Researcher: The target is the ErfK/YbiS/YcfS/YnhG protein of Oceaniovalibus guishaninsula.

Target sequence: MSRRDVAVRDDVAPNSIHIFPEYFCIYHITAPGQAREYHVAVGDQGRNLRGMTTIRRKEEWPSWTPTTNMIHREPDKYGPFAGGMAGGPDNPLGARALYLYRGNRDTMYRIHGTPQPWTIGRAVSSGCIRLTNDDIVDLYNATEIGTTVHSYL

Starting nanobody, numbered sequentially like the target: QVQLVESGGGVVQTGDSLMLSCTVSGHTLRGSAMGWFRQTPRKQREFVAAIEGSGGTTIYGNSVKGRFTVSRDNAKNMVYLRMNSLKPEDTAVYFCAVGPPILLSSHEIEGYNYWGQGTQVTVSS

Backbone model:
């Protein structure tokens, strides 16, 4: 599904990001009354994100560490990465990641790319908020540290 | 994933009434904008009726105002379109749609990001 520019309510702050997990969409407000719509997959963590956070960290081709449970369940697949998986085309965070904070506290919620673009528009068993790599690059380049992110449950 | 399924379409006579239903799954209706559109061959989808988010305000296209009523049942996750005094020009495929409340307009296609497959309504003279 392609990203699109759409008209939105004009009482929403420019530059803010709005996540609607039940609609599998993100809206980045690009000007008063204007937004860019992105389609997303929503993981189990992403369904629990509520309220306002702030982007405090951004990473190109981020590293990723599998959980202890993932290594236990699939040791041949994830065991080699117990110390961390370098960024790359097979990395679950994909091409970019935006890291969401409340004050100085890392919420552990991420808006990120994916090696599995066919999952977009679906609820998935793991992860937070996934975009295609092309879409996360577009959103990443359009957002700054300090951007507010609003999640609607 | 979000799915919308319309039902209740069929062939009726001029002057008859018909009620369409739309079942929404994978999404909770509370707070959503819900709309009905219709399409005839070789034309763009045209607006029929909508019920806005938490306020429940209804709006109608000029050609159906006074004849059609939109409503919803949040407990059943269903949206309805009651069509009275049907005319041959009401013949179309009817689609229900849902969209997040941030989108600007309930009466425009762009106000909705999920659509049903449609149900055919045919009104005989």

Modeller: Every structure and outcome here is computed, and none comes from measurement.

Researcher: G99S with L104D: good idea or bad idea for binding?

Modeller: Neither, really. Predicted binding holds steady, so the starting design remains the running best. Both CDR3 positions keep their backbone hydrogen bonds, 99 to target Tyr23 and 104 to target Ala7. Such bonds need no particular side chain, which may explain the tolerance.

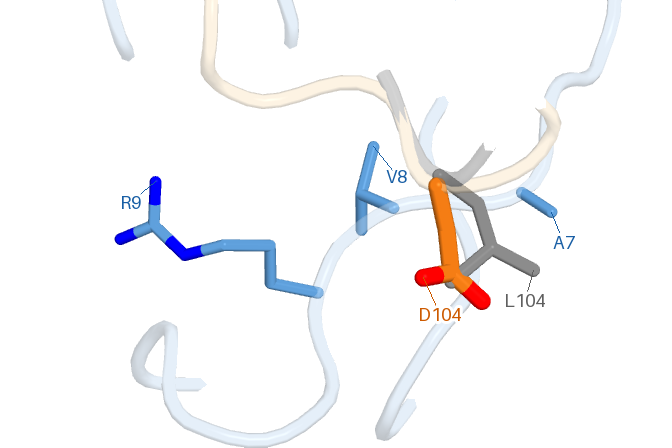
L104D beside target Ala7, Val8 and Arg9, with the old side chain gray, the new one orange and the target blue. Throughout, dashed lines are the polar contacts of just the one model drawn; the text follows the consensus of the predictions, so the two can differ.

Researcher: Would P100F with N113A count as affinity maturation?

Modeller: No, predicted affinity erodes, and the variant has no reliable placement. In CDR3, Pro100 nestles against target Phe20, Tyr23 and Tyr27, while Asn113 only skims the target. Losing proline's compact, rigid ring is a plausible cause, though the swaps aren't separated.

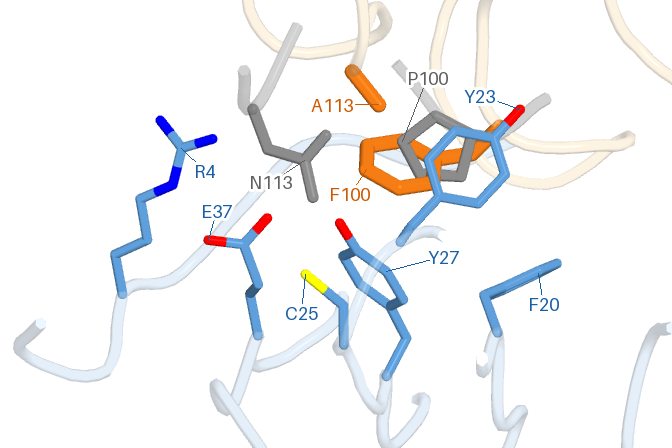
P100F and N113A amid target Arg4, Phe20, Tyr23, Cys25, Tyr27 and Glu37.

Researcher: Do L103P, L104V and Y112W bring stronger binding than the running best?

Modeller: No, modelled binding weakens, and the new contacts are uncertain. In CDR3, Leu103 rests on target Val6 and Tyr27, Leu104 pairs with the Ala7 backbone, and Tyr112 grazes Arg4. Proline might distort that strand-like stretch, but any of the swaps could contribute.

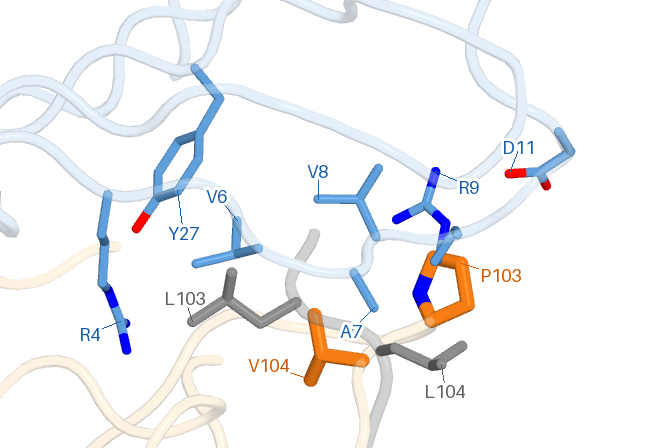
L103P and L104V, laid onto the earlier pose, near target Val6, Ala7, Val8 and Tyr27.

Researcher: Predict the consequence of V98S with I102R for target engagement.

Modeller: Probably weaker engagement, with no dependable pose. Binder Val98 only brushes target Tyr23, but Ile102 lies against Val8, His18, Phe20 and Tyr27 and bonds backbone to backbone with Arg9. A charged arginine likely suits that largely hydrophobic patch poorly, though V98S may also matter.

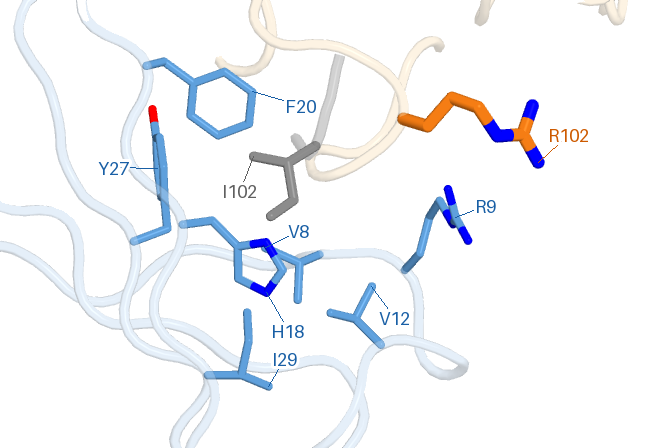
I102R among target Val8, Arg9, His18, Phe20 and Tyr27.

Researcher: Briefly: S32W with L104M, and binding?

Modeller: The pair is predicted to impair it, leaving the pose unresolved. Ser32 in CDR1 hydrogen-bonds to target Tyr23, and tryptophan may be too bulky there. Methionine's effect on Leu104's contacts with target Ala7 and Val8 can't be distinguished.

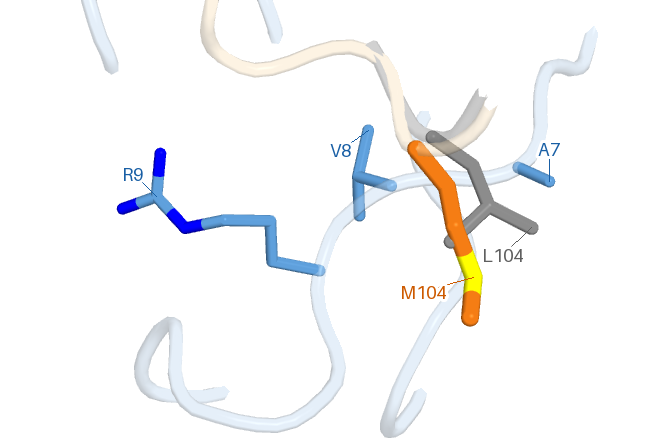
L104M beside target Ala7, Val8 and Arg9.

Researcher: What is the net effect of P100Y with L103M?

Modeller: A predicted net loss in binding, without a trustworthy pose. Binder Pro100 and Leu103 both lean on target Tyr27. Methionine is a mild replacement, so I suspect the aromatic ring at 100, echoing the phenylalanine trial.

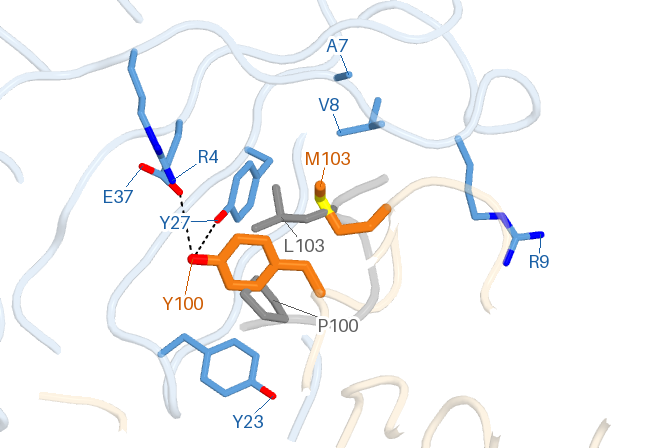
P100Y and L103M near target Arg4, Tyr23, Tyr27 and Glu37.

Researcher: H27N: good idea or bad idea?

Modeller: Neither; computed binding barely moves, and histidine stays. His27 in CDR1 lies against target Glu22 and Tyr23 and hydrogen-bonds to both, whereas asparagine hardly reaches them. Those bonds apparently contribute less than their appearance suggests.

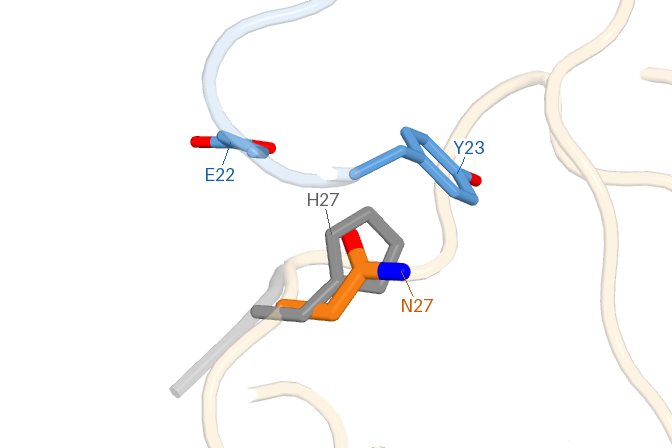
H27N beside target Glu22 and Tyr23.

Researcher: Would G31Y be an affinity-maturing swap?

Modeller: Yes, predicted affinity rises, making this the running best. Gly31 in CDR1 has no steady contact, while tyrosine reaches Tyr152 and Leu153 at the target's C-terminus, plausibly burying more hydrophobic surface. Binder Asn113 also settles against target Tyr23, and Tyr114 moves its hydrogen bond from the Tyr23 backbone to Glu22's.

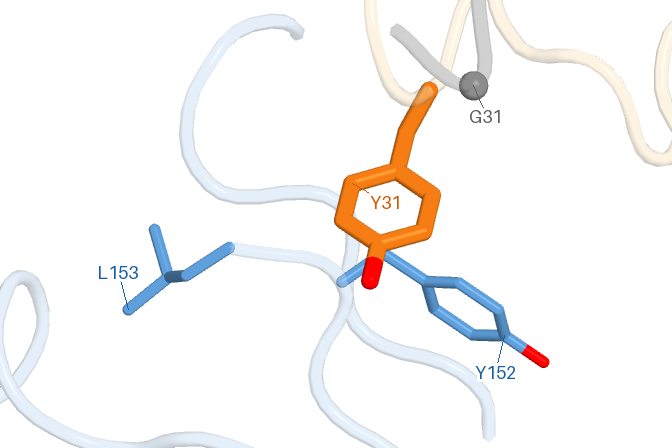
G31Y by target Tyr152 and Leu153, with the old binder laid onto the new pose.

Researcher: Do T28N, P101A and G111L together strengthen binding?

Modeller: Yes, the prediction is stronger binding, and all three carry forward. Their own contacts explain little: position 28 still grazes target Glu22, Ala101 loosens proline's contact with Phe20, and Leu111 just reaches Arg4 and Val6. The benefit may be indirect, since binder Tyr31 now meets target Phe20 and Glu110 gains a backbone hydrogen bond to Arg4.

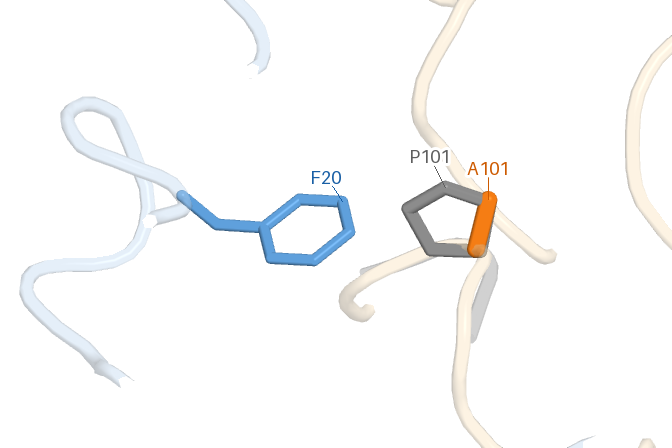
P101A beside target Phe20.

Researcher: What do you predict for G99M with S105Q?

Modeller: Probably stronger engagement, so both join the running best. Met99 keeps the backbone bond to target Tyr23, and Gln105 rests on Ala7, where serine had no steady contact. Binder Leu104 gains contact with target Arg9, although Tyr31 leaves Phe20 and His27 loses its Tyr23 bond. Fuller coverage around Ala7 may help, but neither swap is isolated.

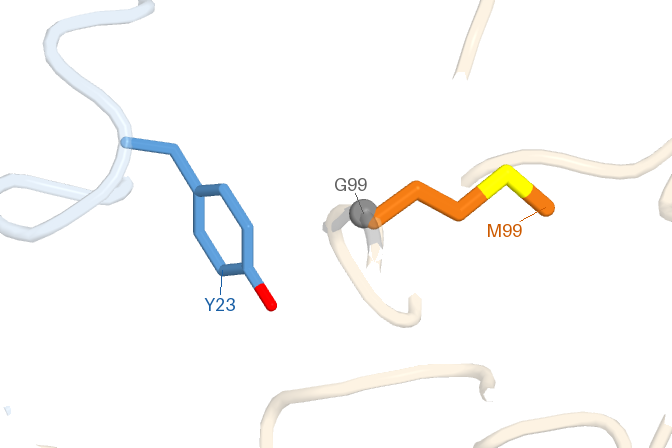
G99M beside target Tyr23.

Researcher: Briefly: E110D with L111H?

Modeller: No predicted effect on binding, so neither is kept. Both CDR3 positions only skim target Arg4 before and after, and histidine gives up leucine's faint touch on Val6. They seem too peripheral to matter much.

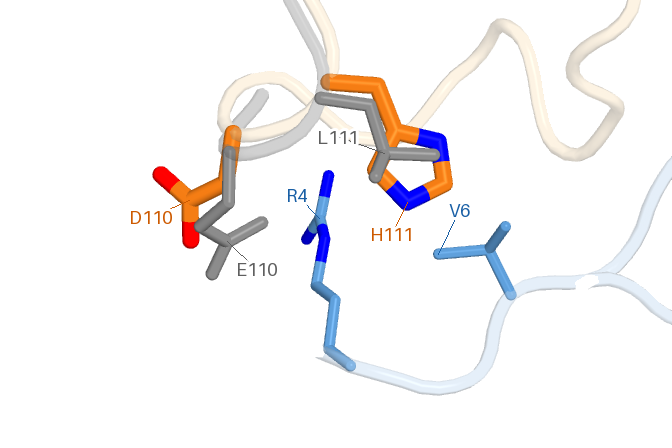
L111H and E110D near target Arg4 and Val6.

Researcher: What is the net effect of N28E, Y31F and L103W?

Modeller: A large predicted loss. Glu28 and Phe31 keep their predecessors' contacts. Trp103, however, leaves target Val6 for the patch around Val8, His18 and Phe20 and pairs with the Arg9 backbone, as binder Ile102 normally does. Leu104 loses its backbone bond to target Ala7. I infer that the large ring pulls CDR3 out of register.

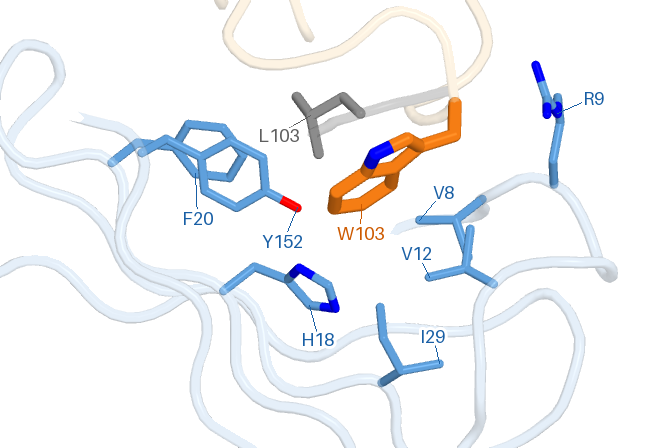
L103W among target Val8, Arg9, His18 and Phe20, with the old binder laid onto the new pose.

Researcher: S54R with Y114G: good idea or bad idea?

Modeller: Bad idea; modelled binding drops. Arg54 in CDR2 brings positive charge close to target Arg9, which serine merely grazes. Gly114 forfeits tyrosine's contact with target Glu22 and Tyr23 and its hydrogen bond to the Glu22 backbone. Repulsion, lost packing or both could be responsible.

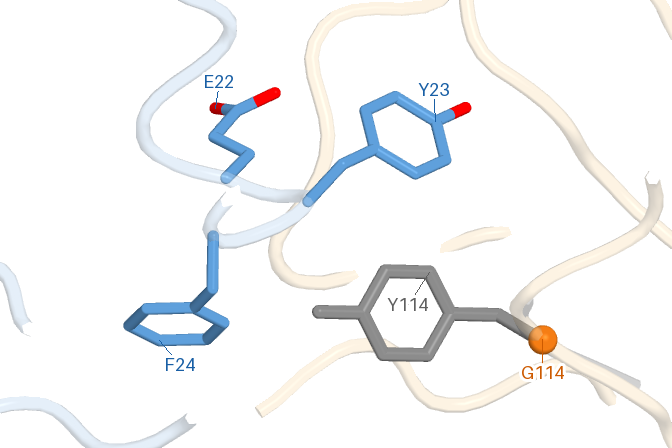
Y114G beside target Glu22, Tyr23 and Phe24.

Researcher: Would L111Y mature affinity?

Modeller: No, predicted affinity stays flat, and leucine remains. Tyrosine lies against target Arg4 and Val6, which leucine scarcely reaches, and binder His27 regains its bond to target Tyr23. Added contact doesn't guarantee a gain.

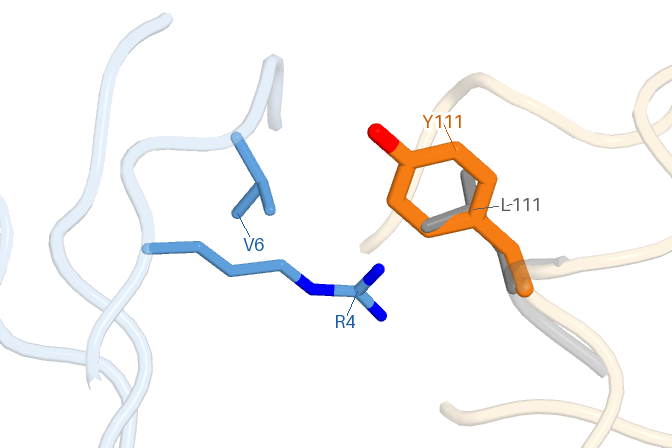
L111Y beside target Arg4 and Val6.

Researcher: Does Y31L with L103R bind more strongly than the running best?

Modeller: No, predicted binding matches it, and neither swap is adopted. Leu31 still covers target Tyr152 and Leu153. Arg103 preserves leucine's contacts with target Val6 and Tyr27, adding a salt bridge to Glu37 and a hydrogen bond to the Ala7 backbone. Its closeness to the positive Arg4 may offset those gains.

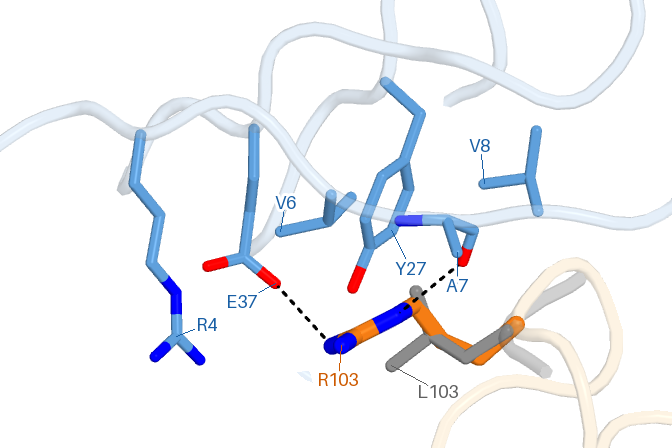
L103R among target Arg4, Val6, Ala7, Tyr27 and Glu37.

Researcher: Predict the consequence of P100W, L103W and E110D.

Modeller: Probably much weaker engagement, with no credible pose. Binder Glu110 only brushes target Arg4, and aspartate there was tolerated earlier. The likelier trouble is bulk replacing Pro100 and Leu103 against target Tyr27, consistent with the other aromatic swaps at those positions.

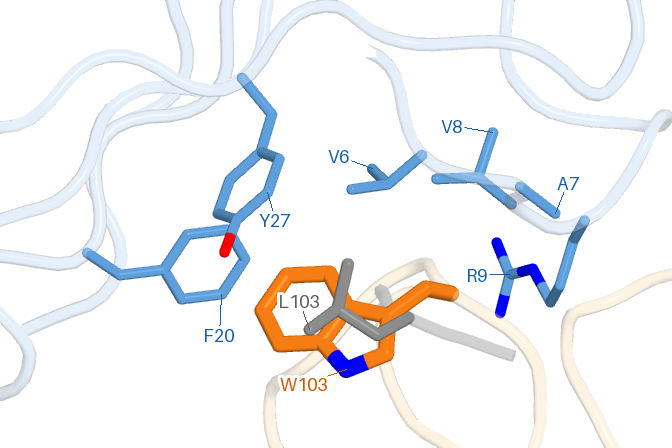
L103W near target Val6, Val8, Phe20 and Tyr27.

Researcher: Briefly: S54D?

Modeller: No effect on computed binding, so serine stays. Aspartate could in principle attract target Arg9, but like serine it makes only glancing contact, and no salt bridge appears.

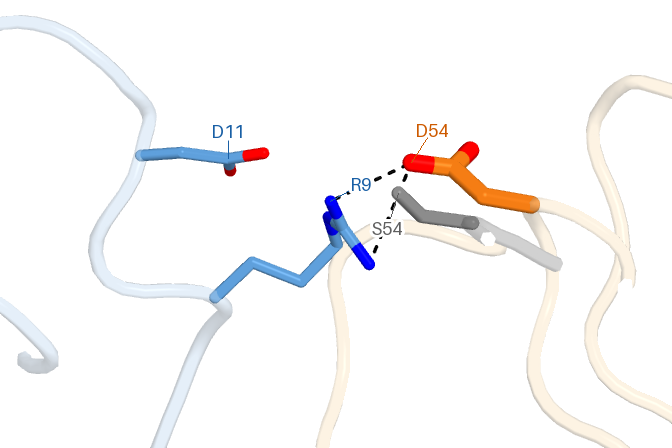
S54D near target Arg9 and Asp11.

Researcher: What is the net effect of L104T with N113S?

Modeller: A predicted net gain, and both are kept. Thr104 retains the backbone bond to target Ala7 and contact with Val8 and Arg9, though it no longer presses against Ala7. Ser113, like asparagine, rests on target Tyr23. Threonine's preference for extended backbones might help, but the contacts don't explain the gain, and similarly branched valine appeared in a losing combination.

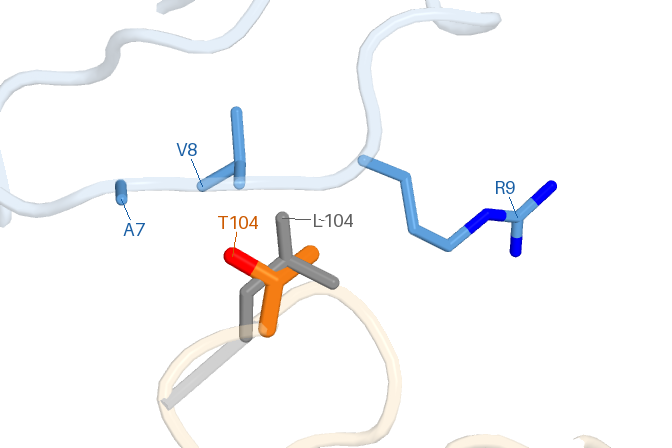
L104T beside target Ala7, Val8 and Arg9.

Researcher: Which design is best overall?

Modeller: That last one, carrying T28N, G31Y, G99M, P101A, L104T, S105Q, G111L and N113S. It is predicted to bind far better than the start, with a confidently modelled interface.

Final sequence: QVQLVESGGGVVQTGDSLMLSCTVSGHNLRYSAMGWFRQTPRKQREFVAAIEGSGGTTIYGNSVKGRFTVSRDNAKNMVYLRMNSLKPEDTAVYFCAVMPAILTQSHEIELYSYWGQGTQVTVSS

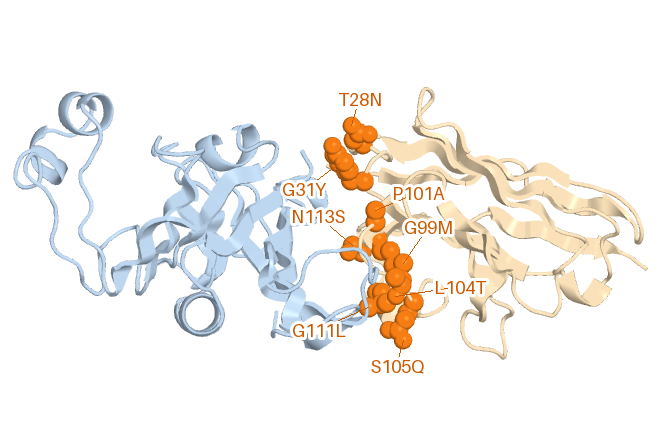
The final complex, with the target pale blue, the binder pale orange and side chains that differ from the start as orange spheres.

Researcher: So what does this target want from a binder?

Modeller: The predictions favor an extended CDR3 whose positions 102 and 104 pair with the backbone of target Arg9 and Ala7. Compact Pro100 and aliphatic Ile102 and Leu103 cover the hydrophobic surface around target Val6, Val8, Phe20 and Tyr27. Threonine at 104 and glutamine at 105 suit the Ala7 to Arg9 stretch.

The target's helical Glu22 and Tyr23 are held by a small hydrogen-bonding residue at binder 32, the backbone of 99 and tyrosine at 114, with histidine at 27 apparently optional. Position 31 favors a sizeable hydrophobic side chain against target Tyr152 and Leu153. Tyrosine there is the only improvement traced to a single swap.

The predictions discourage aromatics at 100, tryptophan at 32 or 103, proline at 103, arginine at 54 or 102, and glycine at 114, though each was tried only alongside other swaps. Further changes at 110 and 111, or aspartate at 54, offer little predicted benefit.